# Shaping a minibinder against a prevent-host-death protein

A tryptophan in a short loop between helices marks the binding site on this target, a prevent-host-death protein from Acidimicrobiales. The starting design was a helical minibinder of 92 residues. All structures and outcomes below were computed, and none was measured in an assay.

Target sequence, possibly one domain of the protein: MARTTTTNSFQWSDLGRRSSEVGDALDTHGEVTVVRGSQMLRLAVSTERSIADTLREMCRVLTVLVKDDDSTHVTKILNEAWPWTRALPLEDQIAFAREVGSVAEMCESLNSWRQLIDMVADWRRTARAWADGEAPLVRVEAPVGTLATRPA

Starting binder: SKEKIEELYELVINFLELIDFLSEVAEIRKKQGEDSEDIIEEILEELEEKIDNGEEKEEFDEEENKIIKKLANIRSIMPFNKEALIKIILKS

Predicted starting complex, target first:
């Protein structure tokens, strides 16, 4: 074989490191194989997959990370993705990390994403208050998204 | 397995960056008086058009261009048609 355009097999790490090549291979082949140690996974273009299914998949990934790792490692990920979280006291960063996992699990279960978006907005507002030197009156109010699923 | 977790982290970071962007832009538009119920969907549709058209975006500010590049990375990682992927973050 000597196809030079694209390959159709990648390592798990290539999904992040060589994402444009993976995309090209998907465009060409409709699917690719992803190797992860002894696992062979299949990544395919889904023309019938709903947005809800894709969102559930990512929320499931997020939920797995929170359960498979402690809040310290999750906090580092959140700080990298969301630099504004560094304005929060460490205790709040840890609480935020745990809440991200809980809300993601709830969003997956309810097939709803608004709670996650609202929670992030609330924590960003709290972080801005800390950055401005105006520490909030209550460091942690139960996030509206989480409470909205119970009291309503 | 630590290697498994690290690989998932890269995917999650891209997803989180999209969520943060949507949340931030939605807040800006709400302050401008837009209806919050459809704001996220509208933002995703606008981004989808910008990405699909390949428009860079000469008129975009620097922060918007950064987000567009991050969304392009997410699009290449998530297994998916672009419309469905951009609507991933949509609350309804």
């Amino acid at each position: 074989m000597a196809r030079t355009t694209t390959t159709n097999s990648f390592q798990w790490s290539d999904l992040g490191r060589r994402s444009s090549e993976v995309g090209d291979a998907l465009d060409t082949h409709g699917e690719v194989t992803v190797v992860r140690g002894s696992q062979m996974l299949r990544l395919a273009v889904s023309t019938e997959r709903s947005i809800a299914d894709t969102l559930r998949e990512m929320c499931r990934v997020l939920t797995v990370l929170v359960k498979d790792d402690d809040s310290t490692h999750v906090t580092k990920i959140l700080n990298e993705a969301w630099p504004w979280t560094r304005a929060l006291p460490l205790e709040d960063q840890i609480a935020f990390a745990r809440e991200v996992g809980s809300v993601a699990e709830m969003c997956e279960s309810l097939n709803s994403w608004r709670q996650l978006i609202d929670m992030v907005a609330d924590w960003r507002r709290t972080a801005r208050a800390w950055a401005d030197g105006e520490a909030p009156l209550v460091r942690v109010e139960a996030p509206v998204g989480t409470l909205a699923t119970r009291p309503a | 397995s630590k290697e498994k977790i690290e690989e998932l982290y890269e995917l999650v970071i891209n997803f989180l960056e999209l969520i943060d962007f949507l949340s931030e832009v939605a807040e800006i538009r709400k302050k401008q008086g837009e209806d919050s119920e459809d704001i996220i969907e509208e933002i995703l549709e606008e981004l989808e058009e910008k990405i699909d058209n390949g428009e860079e975006k000469e008129e975009f500010d620097e922060e918007e261009n950064k987000i567009i590049k991050k969304l392009a990375n997410i699009r290449s990682i998530m297994p998916f048609n672009k419309e469905a992927l951009i609507k991933i973050i949509l609350k309804s």

That tryptophan, target W82, lay against L16, I19 and D20 of the binder's first helix. Each round made substitutions in the binder and compared the variant with the reference, the best design up to that point.

## Round 1: Y9M and L90I

Binder Y9, in helix 1, rested on target I77, while L90, in helix 4, had no regular partner. Predicted affinity was much lower, and the variant could not be placed reliably on the target. Flexible methionine may have been a poor substitute for the tyrosine ring, although L90I could also have contributed.

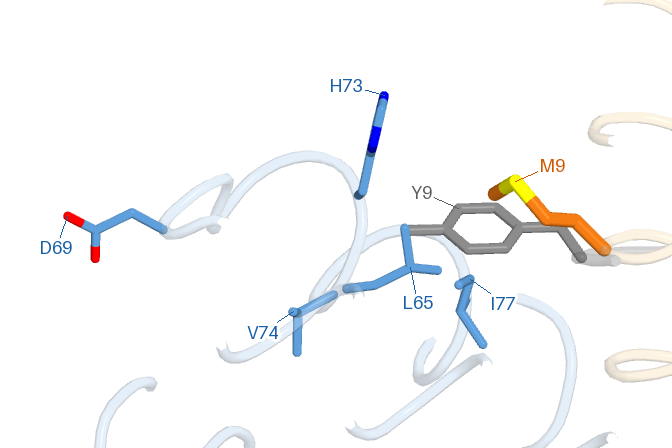
Y9M near target L65, H73 and I77, with the old side chain gray, the new one orange and target residues blue. These views use one predicted model apiece and draw its polar contacts as dashes; the text counts only contacts that most of the models share.

## Round 2: E7G and E27Y

Both positions lay in helix 1, where E7 made no lasting target contact and E27 formed salt bridges with target R124 and R125. The variant ranked worse and had no dependable binding pose. Tyrosine lacks the charge that complements arginine, and glycine tends to destabilize helices, so either substitution could have been responsible.

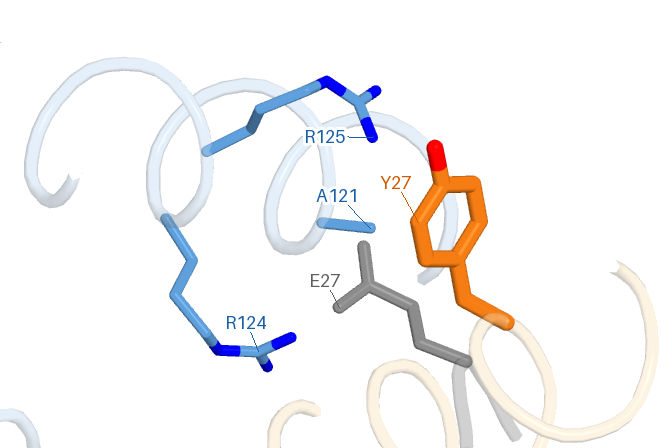
E27Y laid onto the earlier pose, beside target A121, R124 and R125.

## Round 3: F15L and E27F

Binder F15, midway along helix 1, lay against target M58, and E27 paired with the target's arginines. Computed binding went down sharply, leaving the pose uncertain. The variant had given up both an acidic group and an aromatic ring, which suits methionine's polarizable sulfur. Their costs could not be separated.

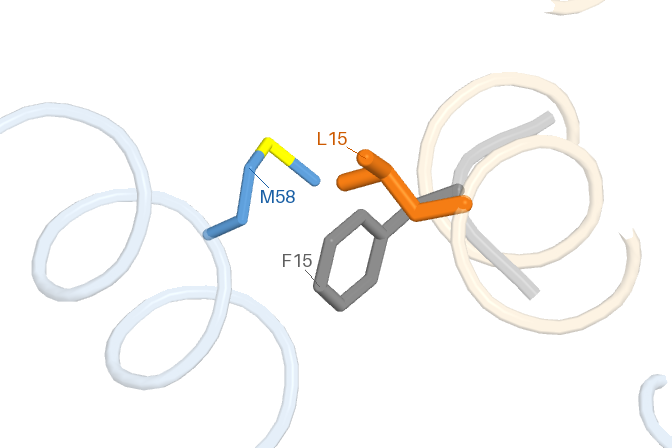
F15L laid onto the earlier pose, beside target M58.

## Round 4: L11E and I88S

L11 of helix 1 also touched target M58, whereas I88 of helix 4 had no consistent target contact. The pair was expected to reduce affinity, and no reliable complex emerged. A charge beside nonpolar methionine was probably unfavorable, though the small, polar serine might also have loosened the binder's fold.

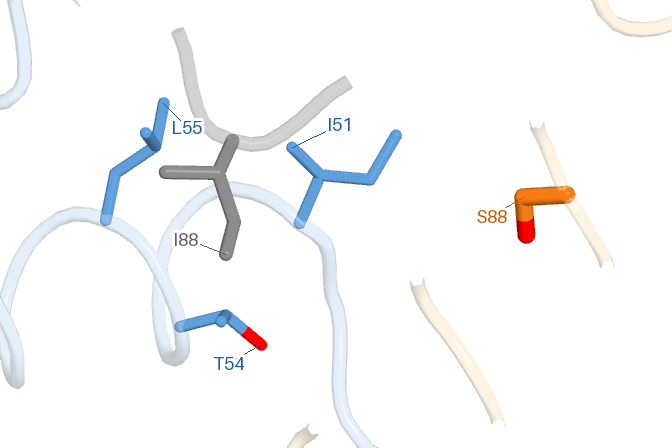
I88S laid onto the earlier pose, with target I51, T54 and L55.

## Round 5: Y9F and K87H

Binder Y9 leaned on target I77, and K87, in helix 4, had no steady partner. The variant ranked far worse, with no trustworthy pose. Phenylalanine kept the ring and removed only the hydroxyl, suggesting that aromatic character alone might not suffice here. An effect of K87H remained possible.

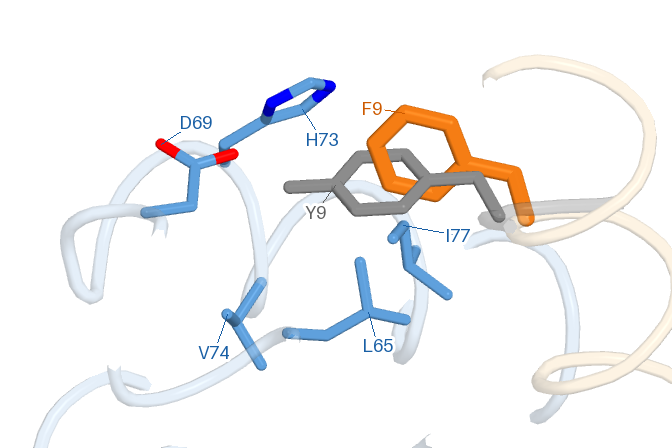
Y9F laid onto the earlier pose, near target L65, H73 and I77.

## Round 6: I40A and I89L

I40, in helix 2, touched target I117, while I89, in helix 4, made no persistent target contact. Predicted affinity was higher, and this variant became the reference.

The binder settled into a shifted pose, with A40 against target W113 and I117, and L89 against target V61, V64 and L65. Alanine may have let helix 2 approach more closely, while leucine's different branching may have suited the aliphatic patch. Neither was tested alone.

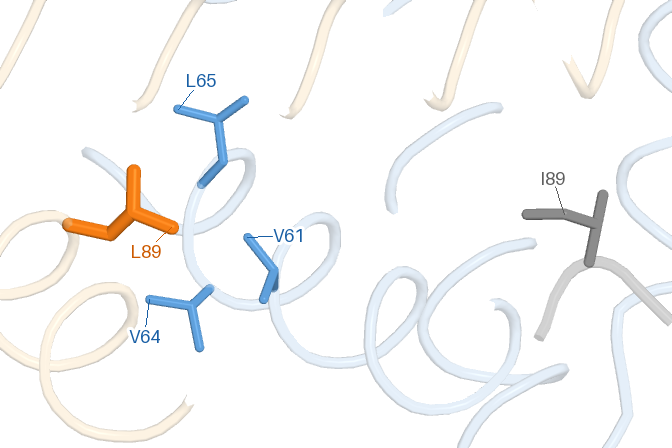
I89L beside target V61, V64 and L65, with the old binder laid onto the new pose.

## Round 7: F15L and I19V

In the new reference, binder F15 touched target L55, M58 and L116, and I19, a turn along helix 1, touched target W82, L116 and I117. Computed binding went down.

The pose moved: L15 met target T54 and M58, and V19 met target W82, I117 and V120. Neither reached target L116, and binder L11 and M78 lost target M58. The smaller side chains probably filled this hydrophobic surface less well.

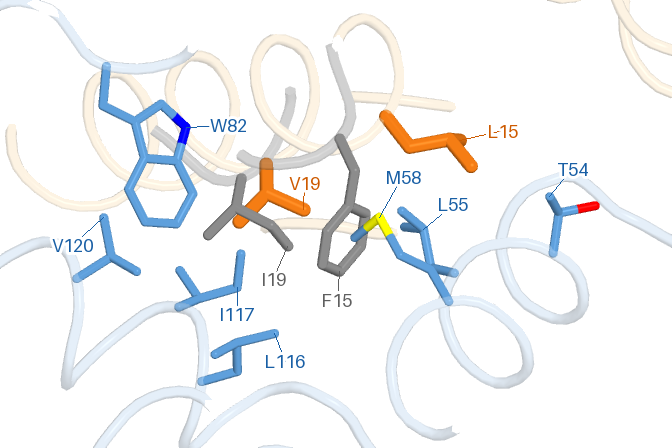
F15L and I19V among target T54, L55, M58, W82, L116, I117 and V120.

## Round 8: V12I and P79S

V12 of helix 1 only grazed target M58, V61, L65 and I77, and P79, in a binder loop, rested on target R49. Predicted affinity was essentially unchanged, so the reference stayed.

I12 made firmer contact with target V61 and L65, while S79 merely brushed target E48. Binder D38 gained a salt bridge with target R114, but E27 lost its bridge to target R124, and S23 its hydrogen bonds to the target backbone. Gains and losses may have cancelled.

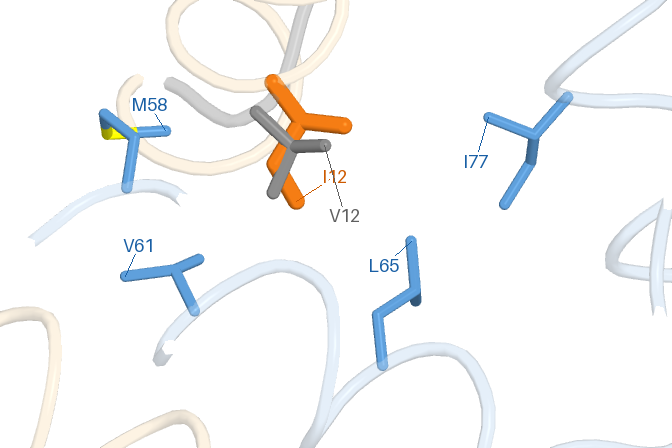
V12I with target M58, V61, L65 and I77.

## Round 9: E48Q and K82A

Binder E48, in helix 2, lay on target S50 and I51. K82, in helix 4, formed a salt bridge with target E57 but also sat near the like charge of target R60. The variant was expected to be a stronger binder and replaced the reference.

Q48 kept the packing and added a hydrogen bond to the backbone of target I51, plausibly because an amide can donate where a carboxylate cannot. A82 only skimmed target V61, shedding attraction and repulsion together. Binder D38 also paired with target R114. The credit could not be divided between the substitutions.

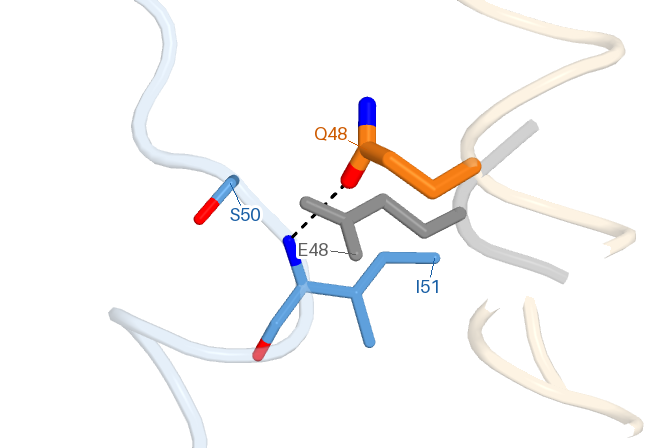
E48Q beside target S50 and I51, with the old binder laid onto the new pose.

## Round 10: A40F and L90M

Binder A40 touched target I117, and L90 now lay on target V64. The variant ranked worse.

F40 spread across target L55, W113 and I117, while M90 hardly reached target V64. Binder I19 and L22 lost target I117, and S23 lost its hydrogen bond to target R124. The bulky ring may have displaced helix 1, consistent with the earlier gain when position 40 shrank, though L90M was a confounder.

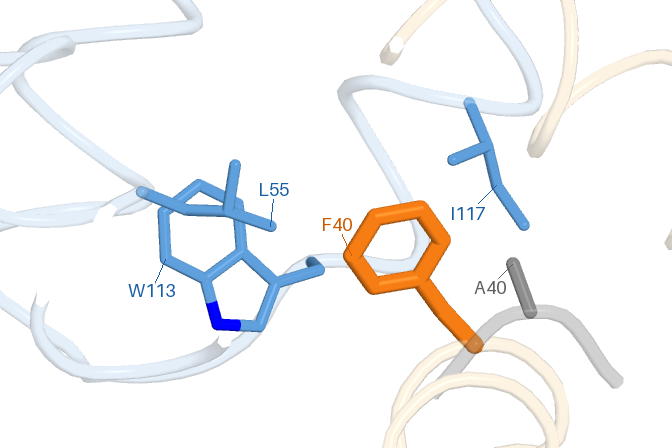
A40F with target L55, W113 and I117.

## Round 11: E41S and L44A

In helix 2, E41 lay against target W113 and hydrogen-bonded to target S112 and the backbone of target R114. Binder L44 touched target I51 and W113. Predicted affinity was far lower, and no pose could be assigned with confidence. Shortening both side chains probably removed much of this helix's hold around the tryptophan.

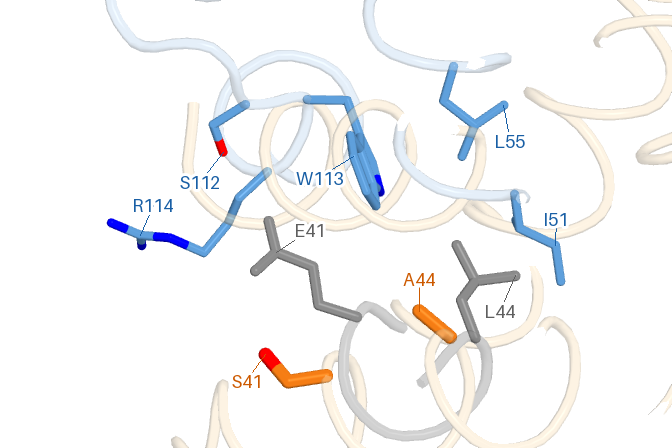
E41S and L44A laid onto the earlier pose, near target I51, L55, S112, W113 and R114.

## Round 12: F15Y and E17A

Binder F15 sat among target L55, M58, C59 and L116, and E17, also in helix 1, touched target A81. These substitutions were expected to reduce affinity greatly.

Y15 lay on target T54 and M58 and hydrogen-bonded to target E57, while A17 scarcely met target W82. Binder I19 lost target L116. The hydroxyl may have drawn the ring out of its nonpolar pocket, which leucine had also failed to occupy fully, but E17A may have added to the cost.

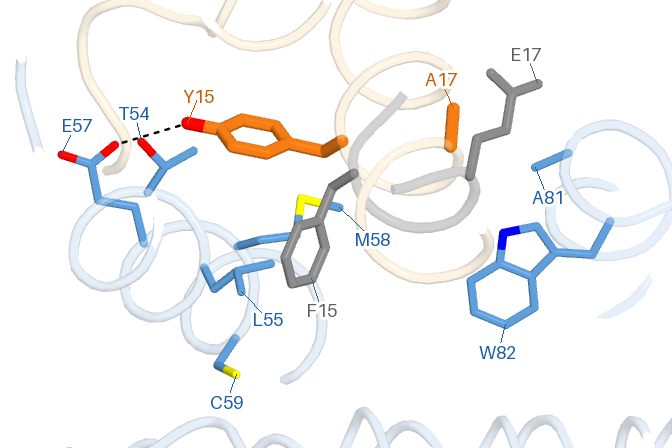
F15Y and E17A with target T54, L55, E57, M58, C59, A81 and W82.

## Round 13: M78F and E83R

M78, in helix 3, touched target M58, whereas E83, in helix 4, had no stable target contact. Computed binding fell steeply.

F78 covered target T54, E57 and M58, and R83 found no partner. In helix 2, E41 lost target W113 and L47 lost target I51. The rigid ring may have disturbed the seating of the helices, or the charge reversal may have been unfavorable, given the target's own arginines.

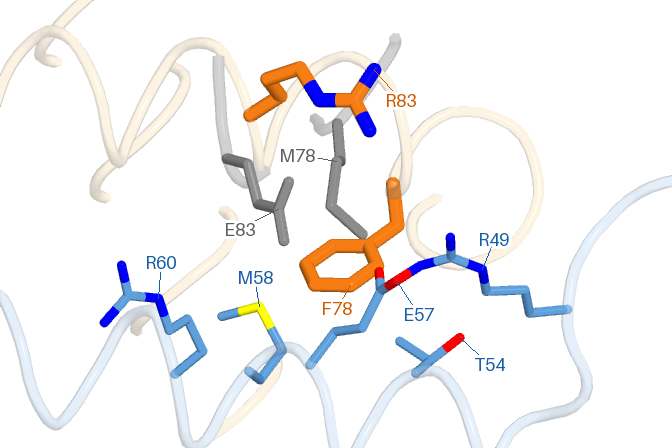
M78F and E83R with target R49, T54, E57, M58 and R60.

## Round 14: L47R and M78L

L47 of helix 2 rested on target I51, and binder M78 on target M58. The variant was expected to be a much weaker binder.

R47 made no sustained target contact, while L78 touched target E57 and M58. Binder S23 and E27 both lost target R124. Trading a hydrophobic contact for a charge was a likely cost. Methionine's unbranched flexibility may also have mattered, since both variants at position 78 fared poorly.

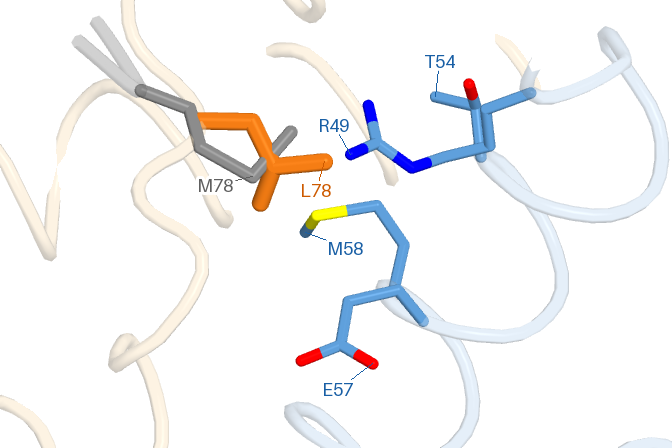
M78L beside target R49, T54, E57 and M58.

## Round 15: E27P and L71Y

Binder E27 formed salt bridges with target R124 and R125, and L71, in helix 3, touched target I51. Predicted affinity was lower.

P27 had no regular partner, Y71 only grazed target I51, and binder S23 lost its hydrogen bond to target R124. Proline removed the charge and could have distorted helix 1. Every variant lacking this glutamate had ranked worse, although each carried another substitution.

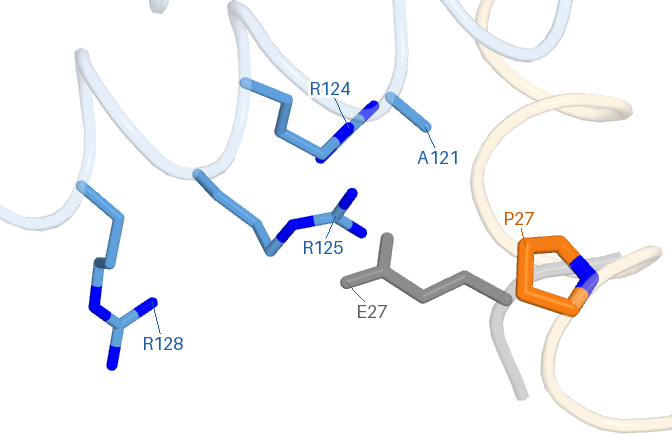
E27P with target A121, R124, R125 and R128.

## Round 16: K30H and L44I

K30, in helix 1, had no steady target contact in the reference, and binder L44 touched target I51 and W113. The pair was expected to enhance affinity and was carried forward.

I44 kept those partners and added target L55, binder A40 regained target W113, and H30 remained unengaged. Isoleucine may have fitted this hydrophobic patch more snugly, supplying bulk that alanine had lacked. Less positive charge at position 30 might also have helped.

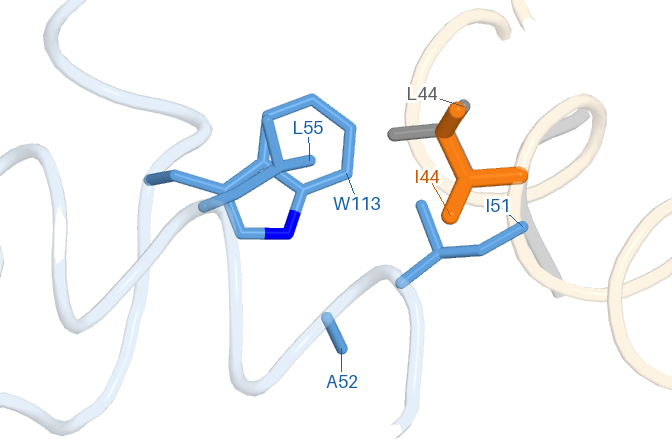
L44I among target I51, A52, L55 and W113.

## Round 17: Y9L and L22V

In helix 1, Y9 touched target I77, and L22 touched target W113 and I117. The variant ranked far worse.

L9 still met target I77, but V22 retained only target I117. Binder L11 lost target M58, and F15 lost target L116. Valine was probably too short to reach the tryptophan. Every variant replacing Y9 had fared poorly, yet its contacts did not explain why.

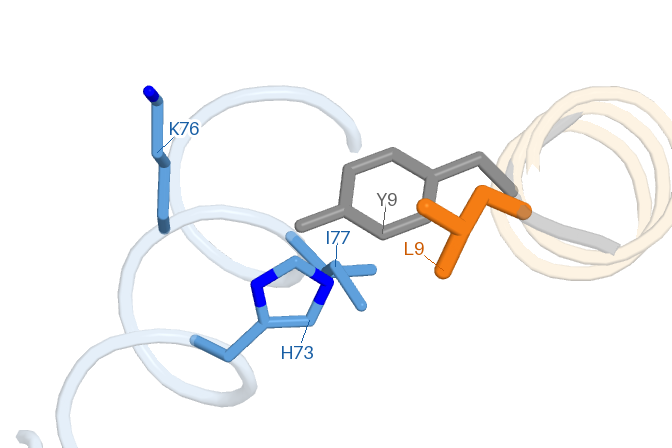
Y9L beside target H73, K76 and I77.

## Round 18: L8G and R75M

L8 of helix 1 brushed target V61 and L65. R75 of helix 3 formed a salt bridge with target E48 and hydrogen bonds with target T54 and the backbone of target R49. Computed binding went down.

G8 lost steady contact, and M75 merely rested on target T54. Methionine could not reproduce arginine's polar network, and glycine may have weakened helix 1.

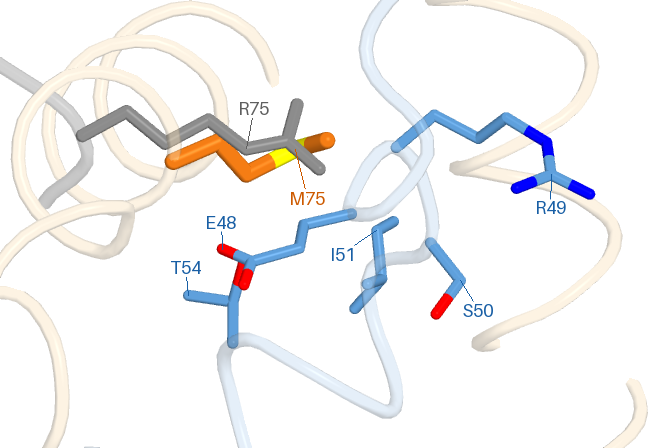
R75M with target E48, R49, S50, I51 and T54.

## The final design

The best design came from round 16 and combined K30H, I40A, L44I, E48Q, K82A and I89L. It ranked far better than the start, with a confidently predicted interface.

Final binder: SKEKIEELYELVINFLELIDFLSEVAEIRHKQGEDSEDIAEEIIEELQEKIDNGEEKEEFDEEENKIIKKLANIRSIMPFNAEALIKILLKS

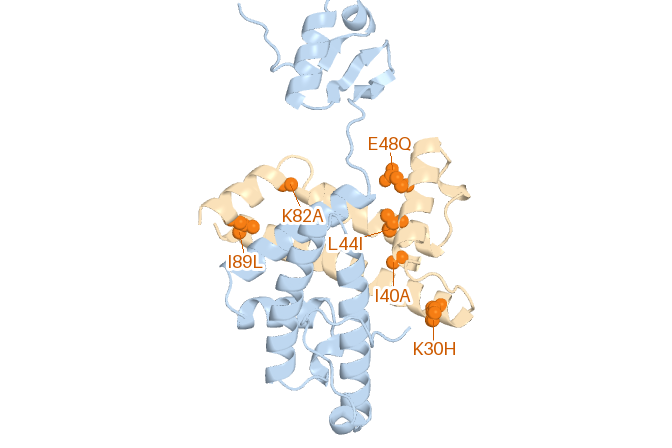
The final complex, with the target pale blue, the binder pale orange and side chains that differ from the start as orange spheres.

## What the predictions favor

Because substitutions came in pairs, preferences at single positions remain inferences. The predictions favored a hydrophobic center on helix 1: L11 and F15 against target M58, I19 against target L116 and I117, and L22 against target W113. Tyrosine was preferred at position 9. Binder L16 and D20 stayed on target W82 but were never varied.

On helix 2, the favored arrangement was a small residue at 40, glutamate at 41, and aliphatic side chains at 44 and 47 near target I51. Flexible M78 against target M58 and L89 against target V64 extended the nonpolar surface.

Around that surface, the predictions favored polar partners: binder D20 and E27 for target R124, R75 for target E48, and Q48 for the backbone of target I51. They argued against shortening the central hydrophobic residues, placing aromatic bulk at 40 or 78, adding a hydroxyl at 15 or a charge at 11 or 47, and putting glycine or proline into helix 1.